# Computed single-mutation series for a nanobody against a bacterial heavy metal transport/detoxification protein

The target was a heavy metal transport/detoxification protein from Pseudomonadota, possibly one domain of it.

Target sequence: MAHQGQGPAGDRVELLMQVEGMTCAGCVEAVTRAIRRLDPEAAVAVDLGQGRVSVTTDAQAIDVAQVLQRAGYEARAMTG

Starting nanobody, numbered sequentially from its first residue: QVQLVESGGGLVQAGGSLRLSCAASGFTETILIEHWYRQAPGKEREWVAAIVVDSGSTHYADSVKGRFTISRDNAKNTVYLQMNSLKPEDTAVYYCNVPAGDSGGYEYDYWGQGTQVTVSA

Backbone model:
């Protein structure tokens, strides 16, 4: 049996995302729903004023950005 | 018609292993994310694992990390859940799920009918 049975598992960490296009009254809910399609146990906090989203997850930032893009929101991980 | 069919459930003693399968058919667009959920009698359905088809990334509920592995055979459009070191609290009906919005424009979550896993002490 190869090492397949253990599979790599990442710890949950906070990802900070810069998110554009959050201009609607329902954007908090839509962004949260999109992220939870990827990770239903993600903790999500949205700052509409700053266009920032905090995601606590073991998912990769590229996957988070992709689910947000499919929901209509451009997103990138913040460097600072 | 979109259909998800789970199989591979059964009775197993604690410490044992099972592999579940979820065959998807009738999807006209690419499945992007798939999940396993489970529901024990009298409890709410709980999320177990996810796989992102494009990247191959996997994510797990804390209760199953290190014991369960989700994987996918893209050629067969089939997702697997390898369950090792099974415990009586893993007893549940296991469902596969394709969430709305992540399957190329499908409006609704899709669920299979479930497969029973029973783990005896």
């Amino acid at each position: 049996m190869a090492h397949q049975g253990q599979g790599p598992a990442g710890d949950r960490v906070e990802l900070l995302m810069q998110v554009e296009g959050m201009t609607c009254a329902g954007c908090v809910e839509a962004v949260t729903r999109a992220i939870r399609r990827l990770d239903p146990e993600a903790a999500v906090a949205v700052d509409l004023g700053q266009g920032r989203v905090s995601v606590t997850t073991d998912a990769q930032a590229i996957d988070v950005a992709q689910v947000l893009q499919r929901a209509g929101y451009e997103a990138r991980a913040m460097t600072g | 018609q979109v259909q998800l069919v789970e199989s591979g459930g059964g009775l197993v003693q604690a410490g044992g292993s099972l592999r579940l399968s979820c065959a998807a058919s009738g999807f006209t667009e690419t499945i992007l994310i798939e999940h396993w959920y489970r529901q024990a009698p009298g409890k709410e359905r709980e999320w177990v694992a996810a796989i992102v088809v494009d990247s191959g990334s996997t994510h797990y509920a804390d209760s199953v990390k290190g014991r369960f592995t989700i994987s996918r055979d893209n050629a067969k459009n089939t997702v697997y859940l390898q369950m090792n070191s099974l415990k009586p609290e893993d007893t549940a009906v296991y469902y596969c799920n394709v969430p709305a919005g992540d399957s190329g424009g499908y409006e609704y979550d899709y669920w299979g009918q479930g497969t029973q896993v029973t783990v005896s002490a």

All structures and binding effects described here were computed, the effects being judged from modelled complexes and not measured.

## CDR2 facing Leu38 and Asp63

Round 1 tested Val52Lys. In the baseline, the binder's Val52 sat in CDR2 and made only slight contact with the target's Leu38 and Asp63. There was reason to expect that Val52Lys made binding to the target weaker, so the baseline kept valine. The new lysine was not placed reliably enough to assign contacts. Attraction to Asp63 might have been anticipated, so charge does not explain the result; the longer side chain may have been hard to accommodate.

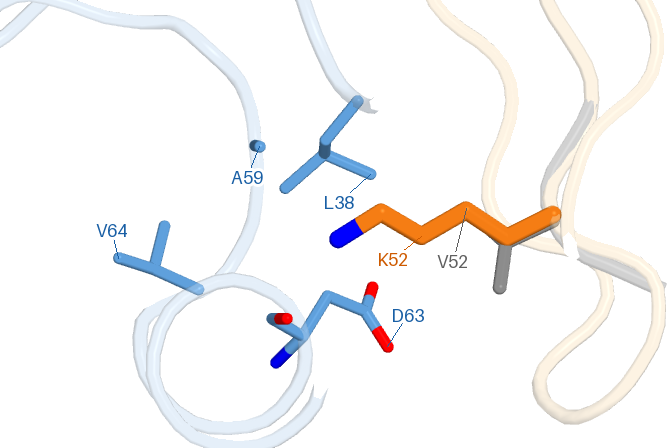
Val52Lys, with the variant laid onto the earlier pose, near target residues Leu38, Ala59, Asp63 and Val64; the old side chain is gray, the new one orange and the target's residues blue. Here and below, any dashes link polar atoms that lie close in one sampled model; the text goes by what most predictions agree on, which may be fewer bonds.

Round 2 tested Ser57Ile, also in CDR2. The binder's Ser57 hydrogen-bonded to the target's Asp63. Predicted outcome for Ser57Ile: loss of affinity. The baseline was unchanged. No dependable contacts could be read for Ile57. A likely reason is that isoleucine's nonpolar side chain cannot replace serine's hydrogen bond to a charged aspartate.

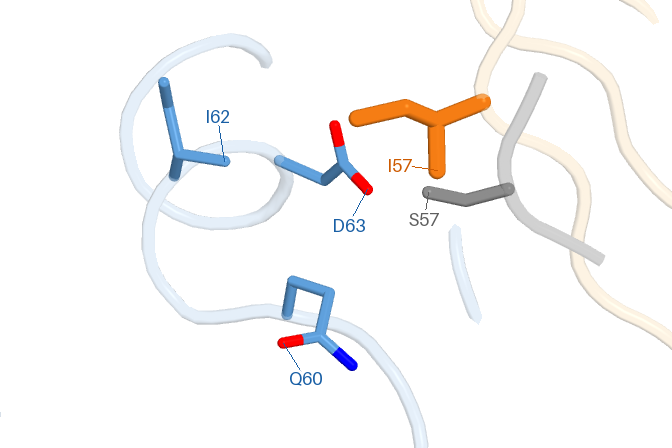
Ser57Ile near target residues Gln60, Ile62 and Asp63.

## CDR1 and CDR3 around Arg37 and Leu38

Round 3 tested Ile33Trp in CDR1. The binder's Ile33 packed against the target's Leu38, one nonpolar side chain on another. With Ile33Trp, the binder was predicted to bind the target less strongly, and isoleucine stayed in the baseline. The model left the position of Trp33 unsettled. Tryptophan is also hydrophobic, so its much greater bulk is the more plausible problem.

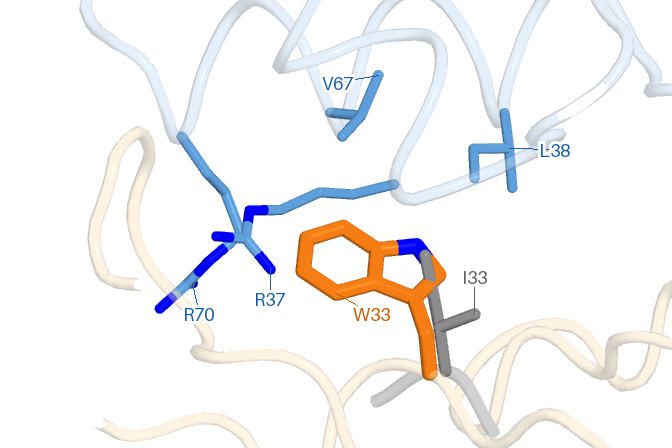
Ile33Trp near target residues Arg37, Leu38, Val67 and Arg70.

Round 4 tested Gly101Thr in CDR3. The binder's Gly101 had only marginal contact with the target's Arg37. Swapping in Gly101Thr was predicted to leave about an equally good binder of the target, and the baseline retained glycine. Contacts for Thr101 remained unclear. The original residue contributed little contact, which may be why replacing it mattered little.

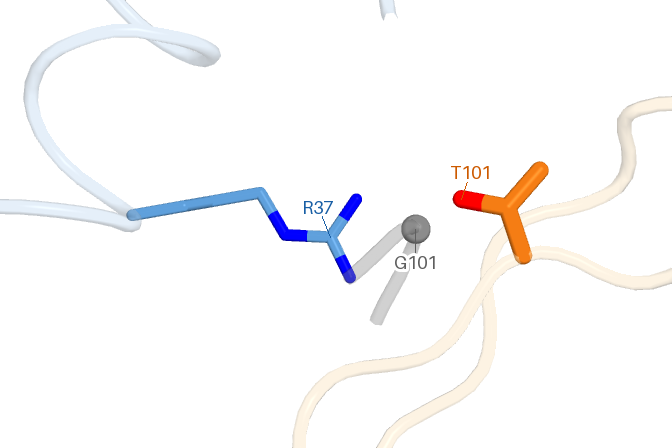
Gly101Thr near target residue Arg37.

Round 5 returned to CDR1 with Ile33Lys. As before, the binder's Ile33 packed on the target's Leu38. Following Ile33Lys, predicted binding to the target was reduced, and the baseline stood. Lys33 had no trustworthy placement. A charged side chain is probably a poor substitute for isoleucine against nonpolar Leu38.

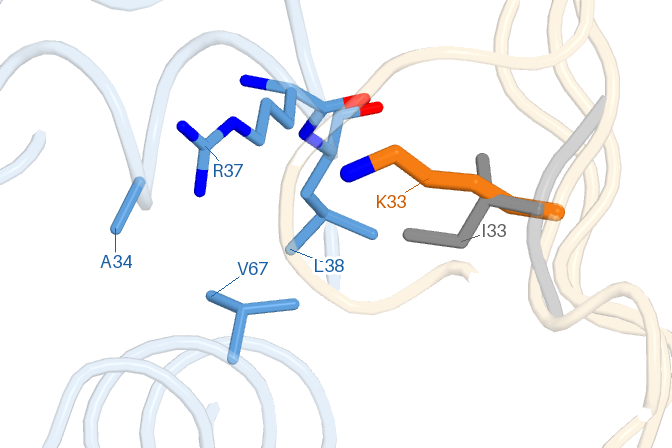
Ile33Lys, with the variant laid onto the earlier pose, near target residues Ala34, Arg37, Leu38 and Val67.

## CDR2 between Leu38 and Ala59

Round 6 tested Val52Phe. The binder's Val52 still made its slight contact with the target's Leu38 and Asp63. In terms of binding the target, Val52Phe presumably made the binder inferior to the baseline, which was not altered. The modelled phenylalanine was too uncertain for its contacts to be described. Phenylalanine and lysine differ in polarity but are both larger than valine, so limited room at this position is a reasonable inference.

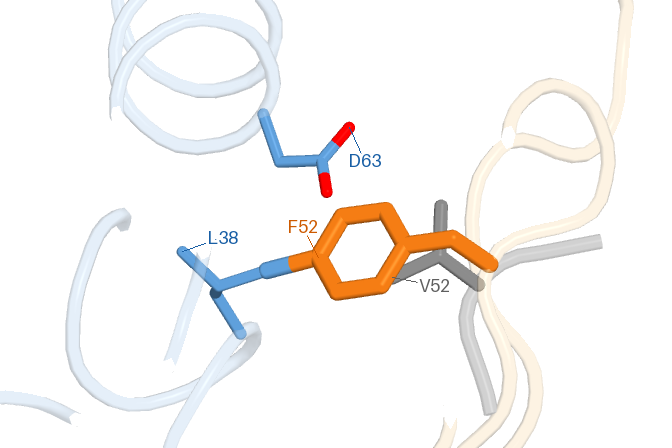
Val52Phe near target residues Leu38 and Asp63.

Round 7 tested His59Lys, at the far end of CDR2. The binder's His59 hydrogen-bonded to the target's Asp58 and packed on Asp58 and Ala59. There was reason to expect that His59Lys made binding to the target weaker, and histidine was kept. Lys59 could not be positioned with confidence. Since a positive charge might have suited Asp58, the available contacts do not explain this result.

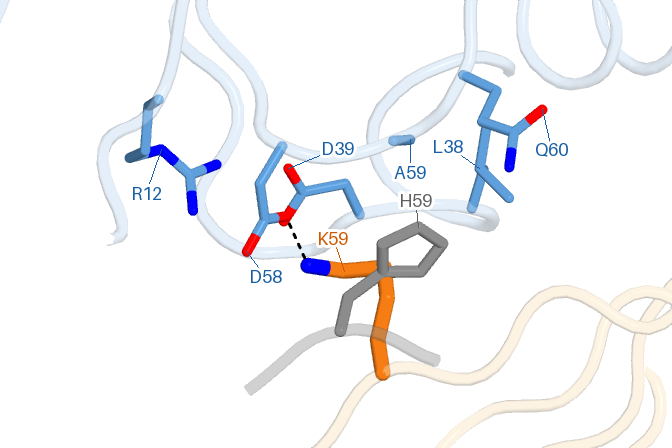
His59Lys near target residues Arg12, Leu38, Asp39, Asp58, Ala59 and Gln60.

## CDR1 and CDR2 along Gln60 to Arg70

Round 8 tested Leu32Phe in CDR1. The binder's Leu32 packed on the target's Arg70. Predicted outcome for Leu32Phe: gain of affinity. The mutation was carried forward into the baseline. Phe32 packed on Gln66 and Val67 as well as Arg70. The larger aromatic side chain probably helped by covering more of the target's surface.

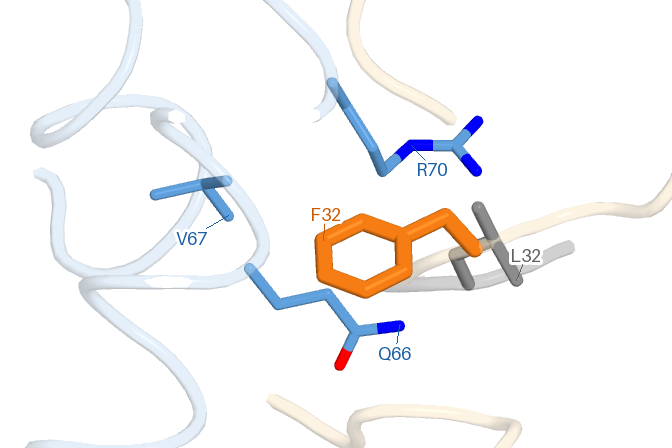
Leu32Phe near target residues Gln66, Val67 and Arg70.

Round 9 tested Ser55Arg in CDR2. The binder's Ser55 hydrogen-bonded to the target's Asp63. With Ser55Arg, the binder was predicted to bind the target more strongly, and arginine joined Phe32 in the baseline. Arg55 formed a salt bridge with Asp63, hydrogen-bonded to Gln60 and packed on Ile62 and Asp63. Its positive charge opposite a negative aspartate is the likely advantage over neutral serine.

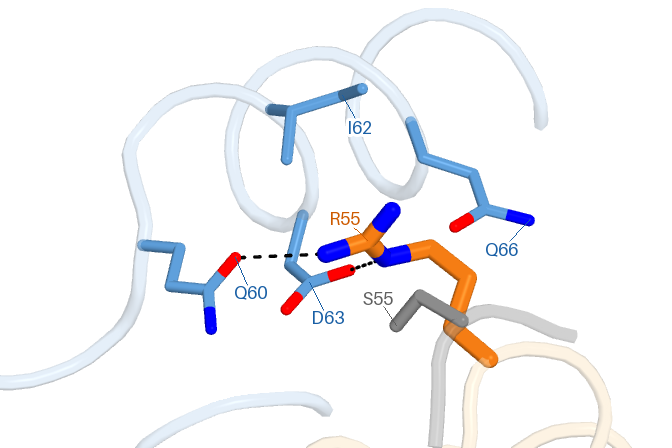
Ser55Arg near target residues Gln60, Ile62, Asp63 and Gln66.

## CDR3 and CDR1 around Arg37 and Pro40

Round 10 tested Pro99Phe in CDR3. The binder's Pro99 packed on the target's Arg37. Swapping in Pro99Phe was predicted to leave about an equally good binder of the target, and proline remained in the baseline. Phe99 also packed on Arg37, but the neighboring Ala100 lost its backbone hydrogen bond to that residue. Any benefit of the larger aromatic surface may have been offset by that loss.

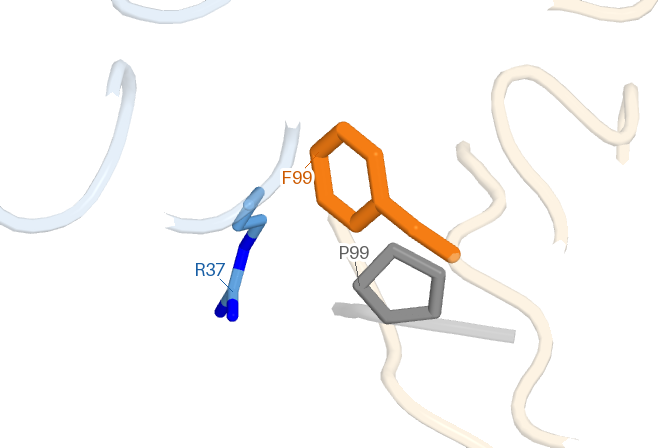
Pro99Phe, with the old binder laid onto the new pose, near target residue Arg37.

Round 11 tested His35Glu in CDR1. The side chain of the binder's His35 hydrogen-bonded to the backbone of the target's Arg37 and packed on Pro40. Following His35Glu, predicted binding to the target was reduced, and the baseline kept histidine. Glu35 made only faint contact with Arg37, Leu38 and Pro40. Elsewhere, the binder's Tyr106 now packed on Ala34 and Arg37, and its Asp109 formed a salt bridge with Arg37. In exchange, Arg55 lost its packing on Asp63, while His59 lost its hydrogen bond to the backbone of Leu38 and its packing on Asp39. The new contacts apparently did not compensate for those lost.

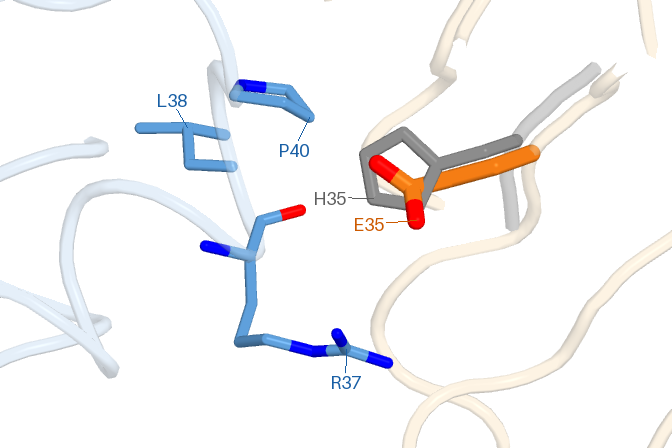
His35Glu near target residues Arg37, Leu38 and Pro40.

## CDR2 positions 54 and 55

Round 12 tested Asp54Gly. In the current baseline, the binder's Asp54 hydrogen-bonded to the target's Gln66. In terms of binding the target, Asp54Gly presumably made the binder inferior to the baseline, which retained aspartate. Gly54 held no lasting contact with the target, the modelled pose shifted, and the binder's Lys65 came near Arg12, another positive charge. Glycine has no side chain with which to replace the lost hydrogen bond, a probable contributor to the result.

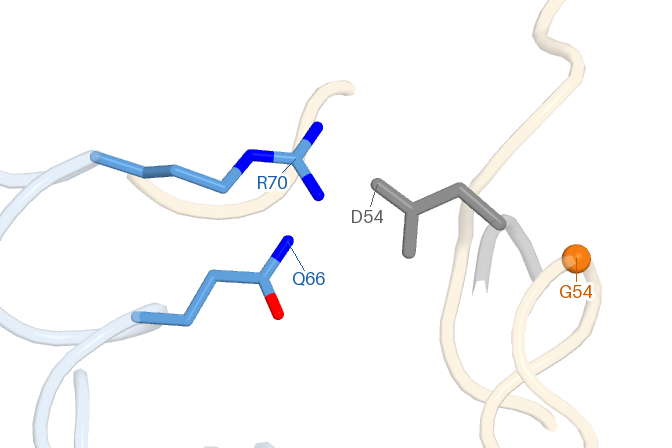
Asp54Gly near target residues Gln66 and Arg70.

Round 13 tested Arg55Gly. The binder's Arg55 had its salt bridge with the target's Asp63, its hydrogen bond to Gln60 and its packing on Ile62 and Asp63. There was reason to expect that Arg55Gly made binding to the target weaker, so arginine was kept. Gly55 had no stable contact, and Asp54 also lost its hydrogen bond to Gln66, although Lys65 gained packing on Gly10. Removing the charged side chain that paired with Asp63 is the likely main cost.

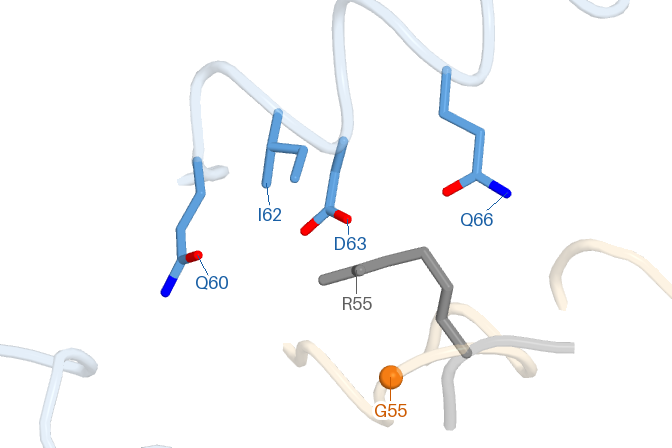
Arg55Gly near target residues Gln60, Ile62, Asp63 and Gln66.

Round 14 tested Arg55Tyr, which put the same arginine contacts with the target's Gln60, Ile62 and Asp63 at stake. Predicted outcome for Arg55Tyr: loss of affinity. The baseline did not change. Tyr55 packed on Ile62 and Gln66 but formed no salt bridge. Packing by a neutral aromatic side chain apparently did not make up for the missing positive charge.

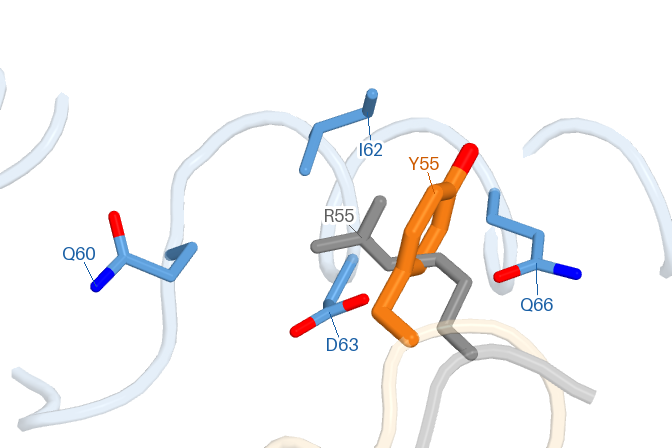
Arg55Tyr near target residues Gln60, Ile62, Asp63 and Gln66.

## CDR3 near Arg37 and Arg70

Round 15 tested Asp102Thr. The binder's Asp102 formed a salt bridge with the target's Arg37 and packed on Ala71. With Asp102Thr, the binder was predicted to bind the target about as strongly, and the baseline kept aspartate. Thr102 made little contact, all of it with Arg70. Meanwhile, the binder's Lys65 hydrogen-bonded to the backbone of Gly10 but also came near the like-charged Arg12. The new hydrogen bond may have helped offset the lost salt bridge.

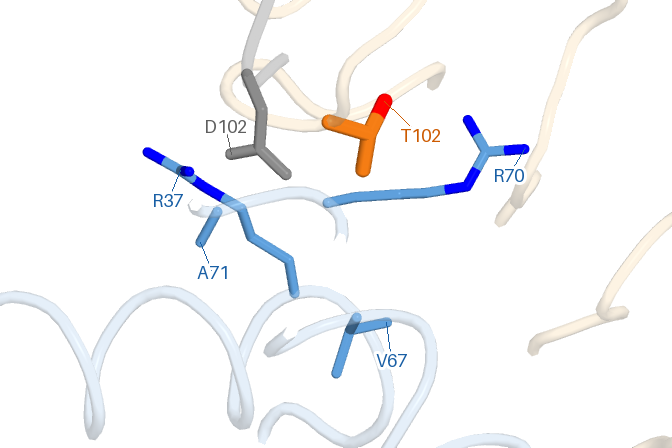
Asp102Thr near target residues Arg37, Val67, Arg70 and Ala71.

## CDR2 position 59

Round 16 tested His59Asp. In the current baseline, the side chain of the binder's His59 hydrogen-bonded to the backbone of the target's Leu38 and packed on Leu38, Asp39 and Ala59. Swapping in His59Asp was predicted to leave a much weaker binder of the target, and histidine was retained. Asp59 lay close to the target's Asp39 and Asp58, and the binder's Asp62 also came near Asp58. Repulsion between these negative charges is the likely reason.

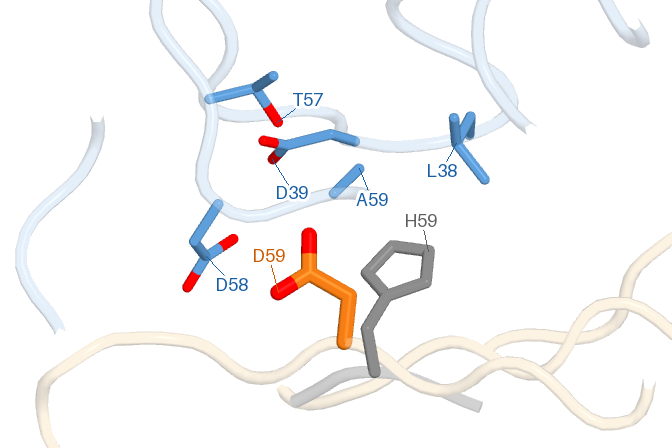
His59Asp near target residues Leu38, Asp39, Thr57, Asp58 and Ala59.

Round 17 tested His59Ile, replacing the same histidine and its contacts with the target's Leu38, Asp39 and Ala59. Following His59Ile, predicted binding to the target was enhanced, and isoleucine entered the baseline. Ile59 kept the packing on all three residues but not the hydrogen bond, and the binder's Asp62 again came near Asp58. A nonpolar side chain probably suited Leu38 and Ala59 well enough to outweigh the lost hydrogen bond.

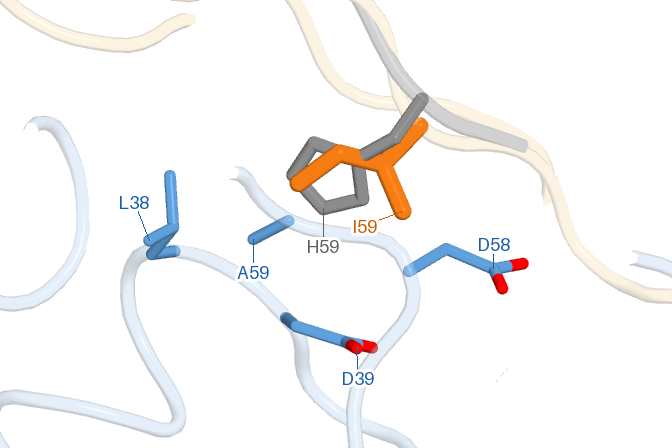
His59Ile near target residues Leu38, Asp39, Asp58 and Ala59.

## The best design and what the target favors

The best design combined Leu32Phe, Ser55Arg and His59Ile. It was predicted to bind far better than the starting nanobody, with moderate confidence in the modelled interface.

Final nanobody sequence: QVQLVESGGGLVQAGGSLRLSCAASGFTETIFIEHWYRQAPGKEREWVAAIVVDRGSTIYADSVKGRFTISRDNAKNTVYLQMNSLKPEDTAVYYCNVPAGDSGGYEYDYWGQGTQVTVSA

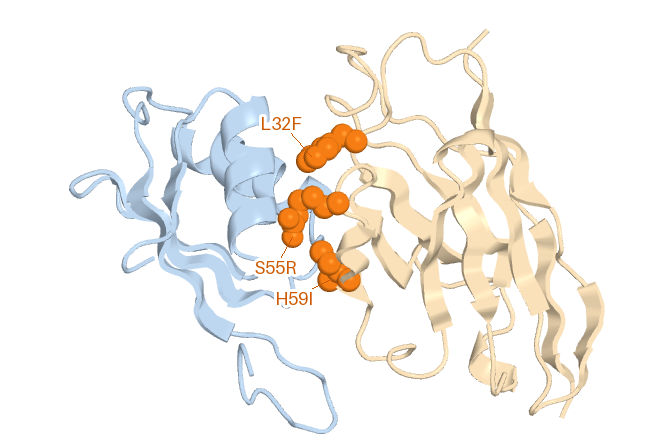
The whole final complex, with the target pale blue, the binder pale orange and the side chains that differ from the start, Phe32, Arg55 and Ile59, as orange spheres.

The predictions favor a binder that combines nonpolar packing with well-placed charge. At binder position 32, a large aromatic side chain was preferred to leucine, covering the target's Gln66, Val67 and Arg70. Position 55 favored arginine, which paired with Asp63; serine, glycine and tyrosine were all predicted to be weaker there. Position 59 favored nonpolar isoleucine against Leu38 and Ala59. Both charged residues tried there were worse than histidine, and aspartate, close to Asp39 and Asp58, was much worse.

Other positions seemed best left alone. Isoleucine at 33 outperformed both bulky tryptophan and charged lysine, and valine at 52 outperformed the larger lysine and phenylalanine. Serine at 57, aspartate at 54 and histidine at 35 each made a hydrogen bond to the target, and the single replacement tried at each was predicted to weaken binding. For positions 54 and 35, contacts elsewhere changed too, so the cost cannot be assigned to one lost interaction.

CDR3 was more tolerant: the single replacements tried at 99, 101 and 102 made little predicted difference. That does not show that every residue would be accepted there. In general, the predictions advise against adding negative charge near Asp39 and Asp58, giving up the positive charge opposite Asp63, or enlarging side chains at positions 33 and 52.